The starting design was a nanobody modelled against a largely helical patch of a DUF3572 family protein from Paracoccus. All structures and binding effects here are computed estimates that only experiments could confirm.

Target sequence: MTDWTRATEIAHAILLHLADDPELIAQLCTETGLDPADLRATTGDAGFVAAMLDFIAADDRRLLDFAASQGVAPETIARLRQAVEAGFVHP

Starting nanobody, numbered sequentially along the chain rather than by an antibody scheme: EVQLVESGGGLVQAGGSLGLSCSASGLTISDYIMGWYRQAPGKQREFVARIIFDEITGYADTVKGRFTISRDNAKNTVYLQMNSLKPEDTAVYYCSSREIGGAAYWGQGTLVTVSS

In silico complex, binder last:
Amino acid sequence: MTDWTRATEIAHAILLHLADDPELIAQLCTETGLDPADLRATTGDAGFVAAMLDFIAADDRRLLDFAASQGVAPETIARLRQAVEAGFVHP
Amino acid sequence: EVQLVESGGGLVQAGGSLGLSCSASGLTISDYIMGWYRQAPGKQREFVARIIFDEITGYADTVKGRFTISRDNAKNTVYLQMNSLKPEDTAVYYCSSREIGGAAYWGQGTLVTVSS
């Protein structure tokens, strides 16, 4: 499994985590600039992956809740975000 | 306008398999978050499985590895394949759809009974 494949899987897990909360989905779209109508077409794109990681890490409560849902340390998610942002993890 | 119609429920023995279908009209399922929920007597409705767009799937821990959600866009239909059924899986199963940032729609439900 490539580092990008894992980053994409985490991004998908973030979207699945948010899916039951229409207010969080609306905040996602507002804060990231992702258009709800375009999300289907972009879920494999570098922009989508970066947006999911940025959104989840931008708020301490979001990060802690997501990390707990995945059974991982929040630092694992924060490090992945930094690696994607820096270009070390890419398609 | 939007209708979700579940079918395929019935009586099955523990360890058996059953396939559920959800036919949608008034919406295109590939544009929605589609899901299955279930409600056992005297309990609150609980999440079972979700498919977001075409390929992003999630499951409740209690069904992971036994249930599979899938879709057929040409038939505008969502499926739930249930394997290795347990008496605890007995419930009315509901199909749902949700617009991103919007309201949820629910089907009428289909009863699944798993006998020991």

The binder's CDR2 lay across the patch, with I52 against target L15 and L16, F53 against target L39, R40 and T43, and I56 against target H12, L16 and T43. From CDR3, R98 rested on target P22, and I100 on target I25, P36 and L39. Binder I33 and R50 both touched target A19. Salt bridges joined binder D31 to target R40 and binder R50 to target D20, which also hydrogen-bonded to the framework's Y37.

The first variant, D31Y/F53W/I56T/I100L, was predicted to bind worse than the start. It removed the acid paired with target R40 and reshaped three hydrophobic contacts at once. No reliable pose emerged, so no particular swap could be blamed, and the start remained the current lead.

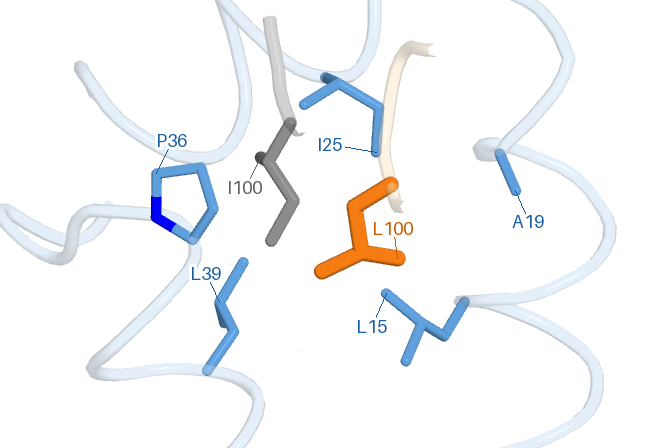
Binder swap I100L is shown with target L15, A19, I25, P36 and L39, with the old side chain gray, the new one orange and target residues blue. Here and below, any dashes link polar atoms that lie close in one sampled model; the description keeps to bonds found in a majority of the models.

R98Y/I100L was predicted to destabilize the complex. In CDR3, a stiff ring replaced the flexible arginine beside target P22, and the branch point moved in the side chain facing target I25, P36 and L39. The model could not place this variant with confidence, leaving the cause open.

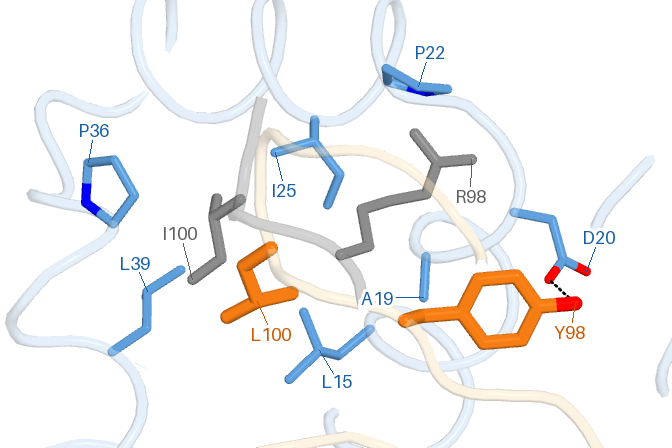
Binder swaps R98Y and I100L appear with target L15, A19, D20, P22, I25, P36 and L39.

For I52V/I100D, the prediction was worse binding. Valine offered less surface to target L15 and L16, while aspartate brought a charge to the nonpolar group of target I25, P36 and L39. Stripping water from an unpaired charge is costly, a plausible explanation, although the pose was uncertain and neither swap was tested alone.

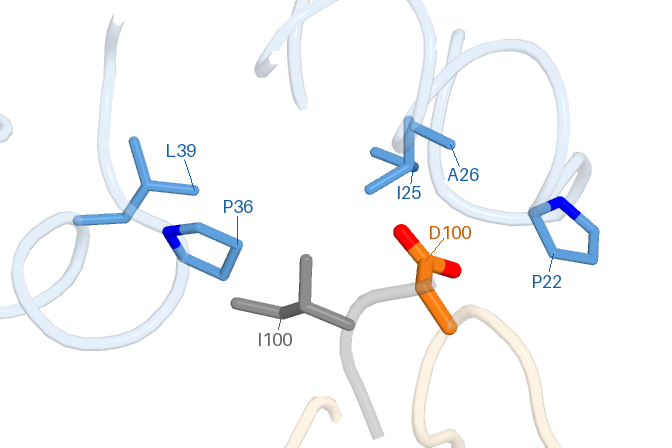
Binder I100D, overlaid on the earlier design's pose, is drawn with target P22, I25, A26, P36 and L39.

The single swap I56L was predicted to bind worse. The CDR2 isoleucine had touched target H12, L16 and T43, and leucine matches it in size and greasiness. Shape may have mattered, but with no dependable pose the contacts gave no explanation.

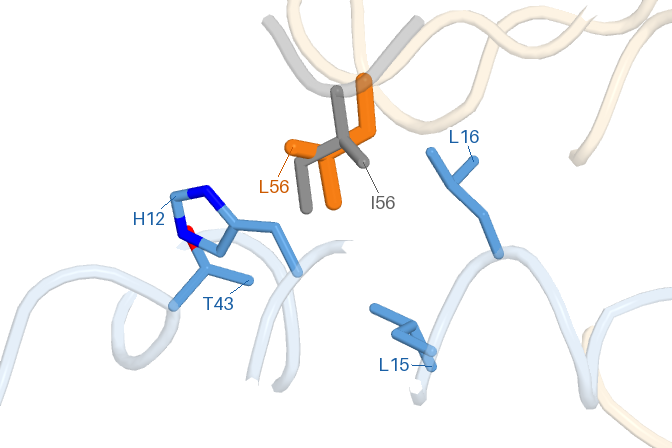
Binder I56L is seen beside target H12, L15, L16 and T43.

I56S, at the same position, was predicted to destabilize the complex. Small, polar serine probably could not cover target H12, L16 and T43 as isoleucine had, though its placement was unresolved.

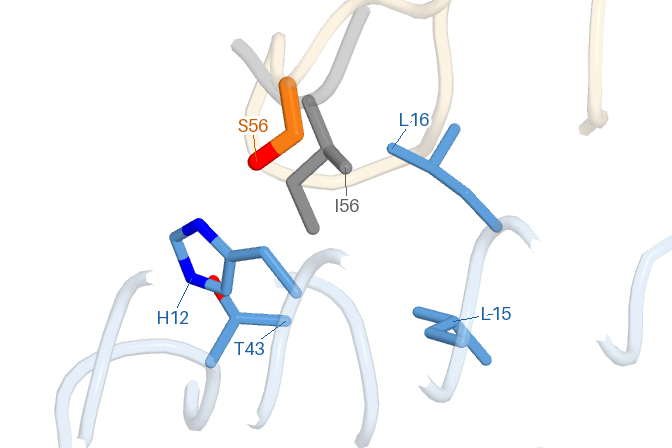
Binder I56S, laid onto the earlier design's pose, appears with target H12, L15, L16 and T43.

Next came F53N/I56Q/G58R/G102K, which was predicted to bind worse. Two hydrophobic CDR2 contacts became polar amides, and long, positive side chains replaced glycines that had only grazed target L16 and P22. Lost packing or new crowding could have been responsible, but no clear binding mode was found.

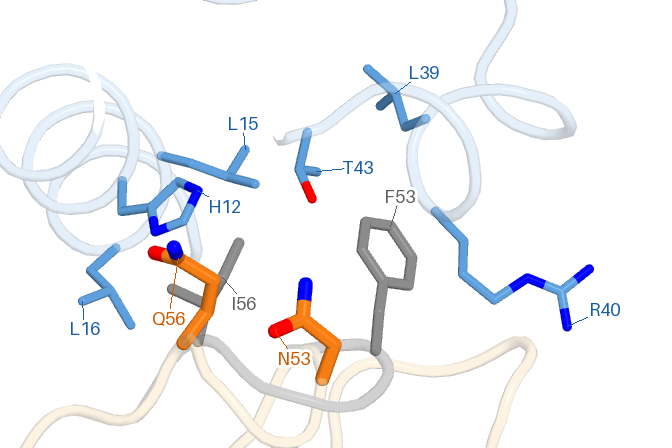
Binder F53N and I56Q, superimposed on the earlier design's pose, are shown with target H12, L15, L16, L39, R40 and T43.

With S30E/I52V/F53N/I56Y, the complex was predicted to be less stable. An acid in CDR1 near target R40 might have offered attraction, but the variant also trimmed the contact with target L15 and L16, removed the ring against target L39, R40 and T43, and put tyrosine near target H12. Its uncertain pose left these effects inseparable.

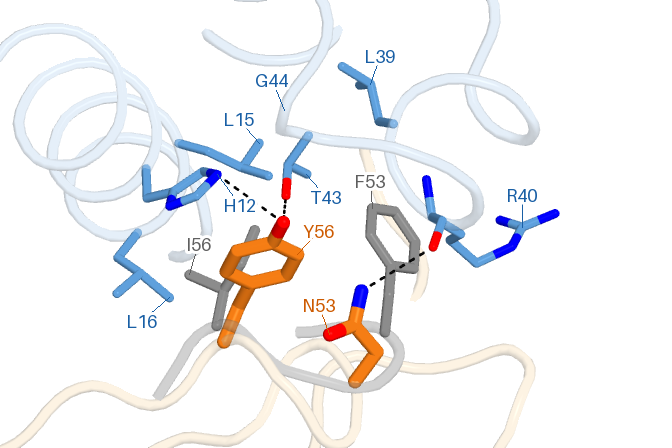
Binder F53N and I56Y are drawn among target H12, L15, L16, L39, R40, T43 and G44.

I100F was predicted to bind better, and it became the current lead. The CDR3 phenylalanine kept contact with target I25 and P36 but no longer packed against L39. The contacts alone did not explain the gain, though a broad ring may have covered those two nonpolar side chains more fully.

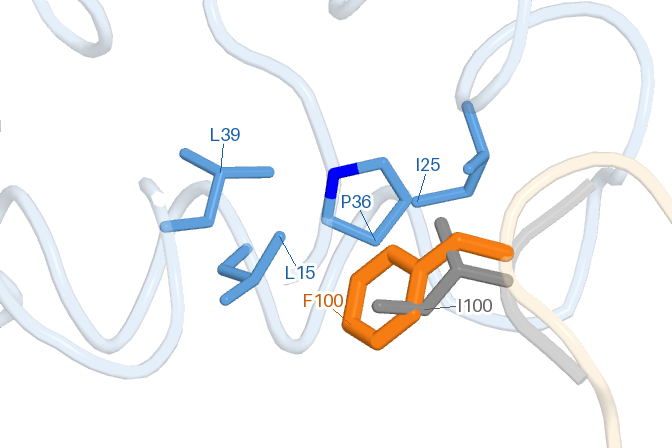
Binder I100F appears alongside target L15, I25, P36 and L39.

Built on that design, D31N/I56F/R98Q/F100L was predicted to bind far better and took over as the current lead. The nanobody shifted on the target. Binder N31 lay against target R40 without the former salt bridge, F56 moved to target E9 and H12, and Q98 met target D20 instead of P22. Binder L100 nestled among target L15, A19, I25 and L39, a nonpolar cluster well suited to leucine.

Unchanged binder residues found new partners too. I33 traded target A19 for L16, I52 came against target H12, and D54 hydrogen-bonded to that histidine, while R50 lost target A19 and its salt bridge to D20. Better overall packing apparently outweighed two lost salt bridges, but no single swap could take the credit. L100 had also appeared in two unfavorable variants, so its value may depend on its neighbors.

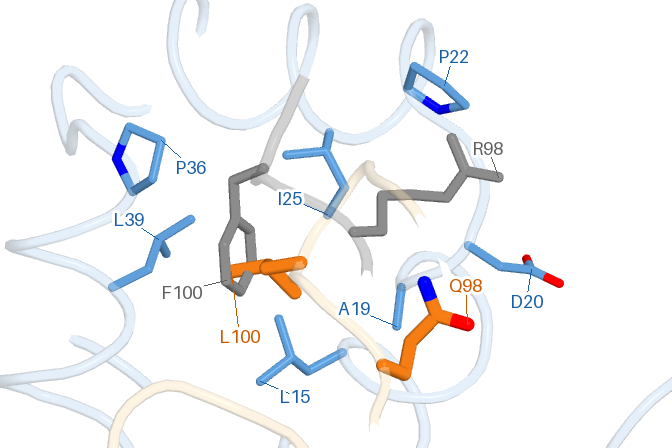
Binder swaps R98Q and F100L are shown with target L15, A19, D20, P22, I25, P36 and L39.

I33L/D54L/F56Y/G101S was predicted to bind far worse than the new lead. Leucine could not supply the hydrogen bond from binder D54 to target H12, and serine may have strained CDR3 where the G101 backbone bonded to that of target A19. The side chains against target L16 and E9 changed as well, and no trustworthy pose remained to distinguish the causes.

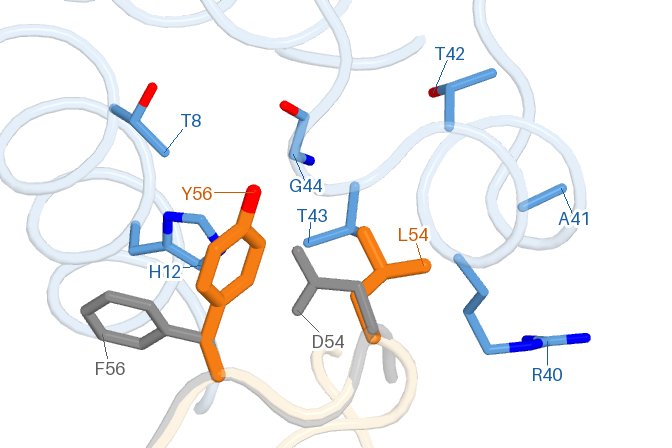
Binder D54L and F56Y, placed on the earlier design's pose, appear with target T8, H12 and R40 through G44.

I33L/I52V/D54L/F56W was predicted to destabilize the complex greatly. Besides altering the contact with target L16, it changed three CDR2 residues around target H12, shrinking one, removing the hydrogen-bonding acid and enlarging the ring. The model did not settle on a binding mode.

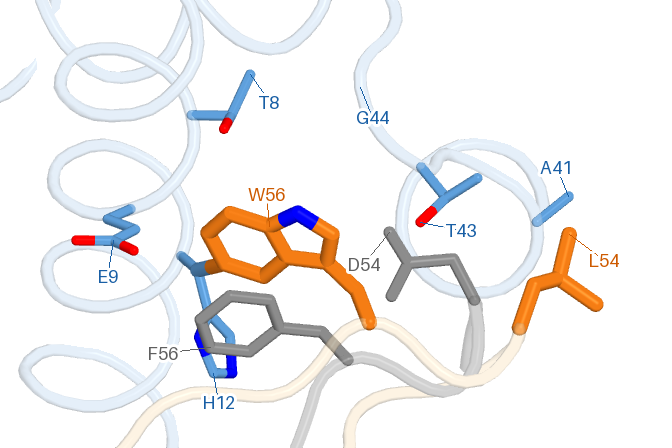
Binder D54L and F56W are seen with target T8, E9, H12, A41, T43 and G44.

On its own, I33L was predicted to bind far worse. This CDR1 isoleucine had packed against target L16, and leucine gave no convincing pose. Isoleucine branches closer to the backbone, and that shape may have fitted the contact or supported the neighboring loops. This swap could have sufficed to sink the previous two variants, so they said little about their other swaps.

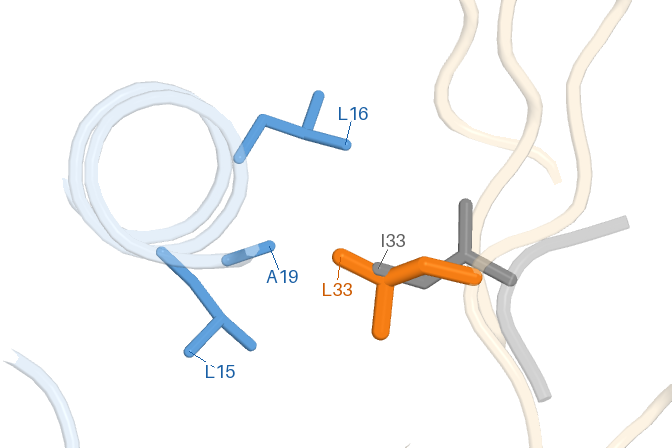
Binder I33L is drawn next to target L15, L16 and A19.

The CDR2 pair I52F/E55G was predicted to stabilize the complex and was carried forward as the current lead. Binder I52 had packed only on target H12, whereas the larger F52 spanned H12 and L16. Binder F56 also gained target T8, and Q98 gained target A19. Binder position 55 made no lasting contact before or after, which suggested that the ring drove the gain, although glycine may have helped the loop bend.

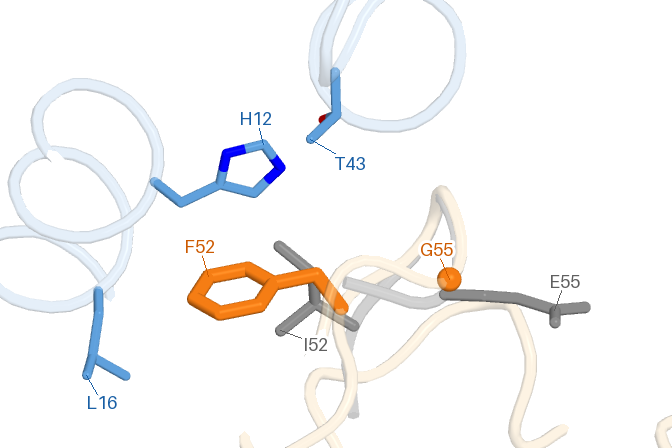
Binder I52F and E55G are shown with target H12, L16 and T43.

For R50H/F52Y/F53L/Q98E, binding was predicted to be far worse. The variant shortened one side chain against target L16, added a hydroxyl to another, and removed the ring beside target L15, R40 and T43. It also set a negative charge near target D20, inviting repulsion. Without a credible pose, each remained only a possible cause.

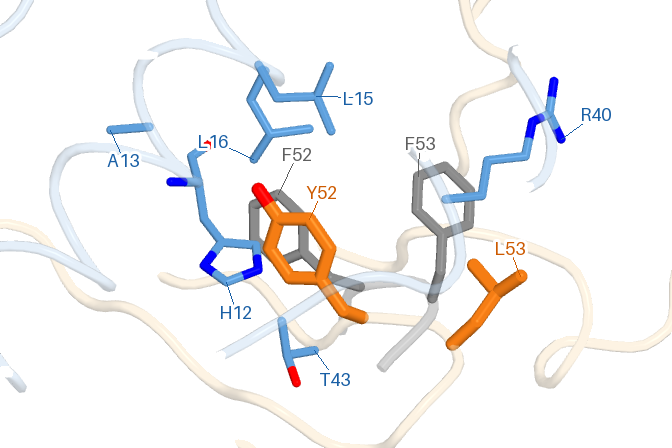
Binder F52Y and F53L appear with target H12, A13, L15, L16, R40 and T43.

F56Q was predicted to destabilize the complex by a large margin. Phenylalanine had covered target T8, E9 and H12, but glutamine retained only H12. Binder R50 and F52 both left target L16, and N31 left target R40. New contacts from binder R50, F52 and D54 to target H12, L15 and T42, respectively, apparently did not compensate. The ring seemed to brace the wider interface as well as cover its own patch.

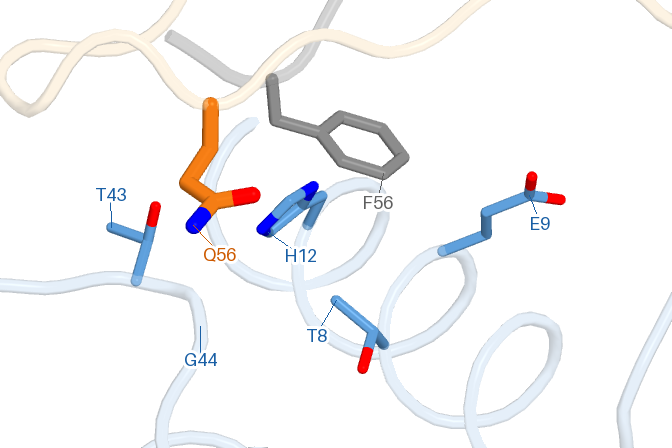
Binder F56Q is shown beside target T8, E9, H12, T43 and G44.

F52Y/F53I/L100D/G101Y was predicted to bind far worse. It altered two CDR2 rings, pushed a charge toward target L15, A19, I25 and L39, and added bulk where the binder backbone met target A19. The pose was indeterminate, though the mismatch between aspartate and that nonpolar cluster was one likely contributor.

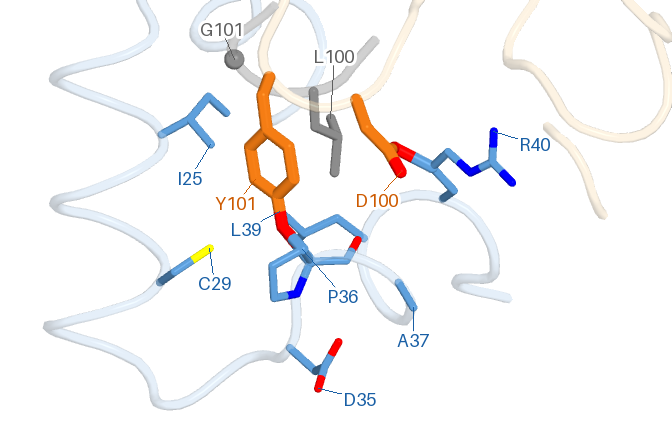
Binder L100D and G101Y are drawn with target I25, C29, D35, P36, A37, L39 and R40.

The best design overall carried D31N/I52F/E55G/I56F/R98Q/I100L relative to the start. It was predicted to bind far better than the original nanobody, with a confidently modelled interface.

Final sequence: EVQLVESGGGLVQAGGSLGLSCSASGLTISNYIMGWYRQAPGKQREFVARIFFDGFTGYADTVKGRFTISRDNAKNTVYLQMNSLKPEDTAVYYCSSQELGGAAYWGQGTLVTVSS

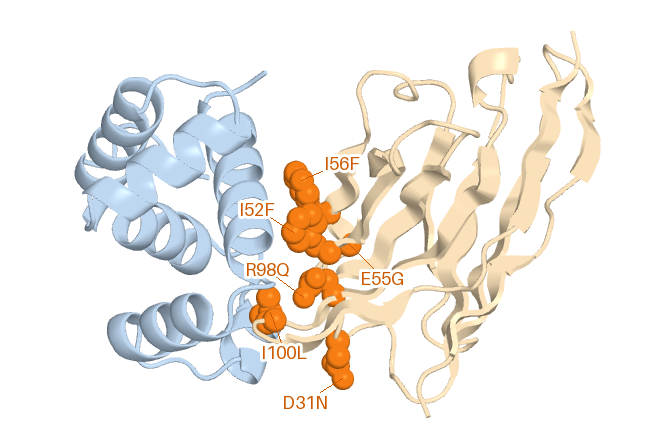
The whole final complex is shown with the target pale blue, the binder pale orange and side chains that differ from the start as orange spheres.

For this target, the predictions favored close, mostly nonpolar packing. Three CDR2 phenylalanines carried much of it: F52 on target H12 and L16, F53 on target L15, R40 and T43, and F56 on target T8, E9 and H12. Binder position 33 favored isoleucine against target L16, and position 100 suited a hydrophobic side chain, finally leucine, among target L15, A19, I25 and L39. Hydrogen bonds from binder D54 to target H12 and from the G101 backbone to target A19 complemented this packing, while neutral amides at binder positions 31 and 98 sat beside target R40 and D20.

The clearest swaps to avoid were leucine at binder position 33 and glutamine or serine at 56, along with leucine at 56 in the starting design. Aspartate at 100, glutamate at 98, and replacements for F53, D54 or G101 also appeared only in variants predicted to bind worse, but always with other swaps, so those cautions were less certain.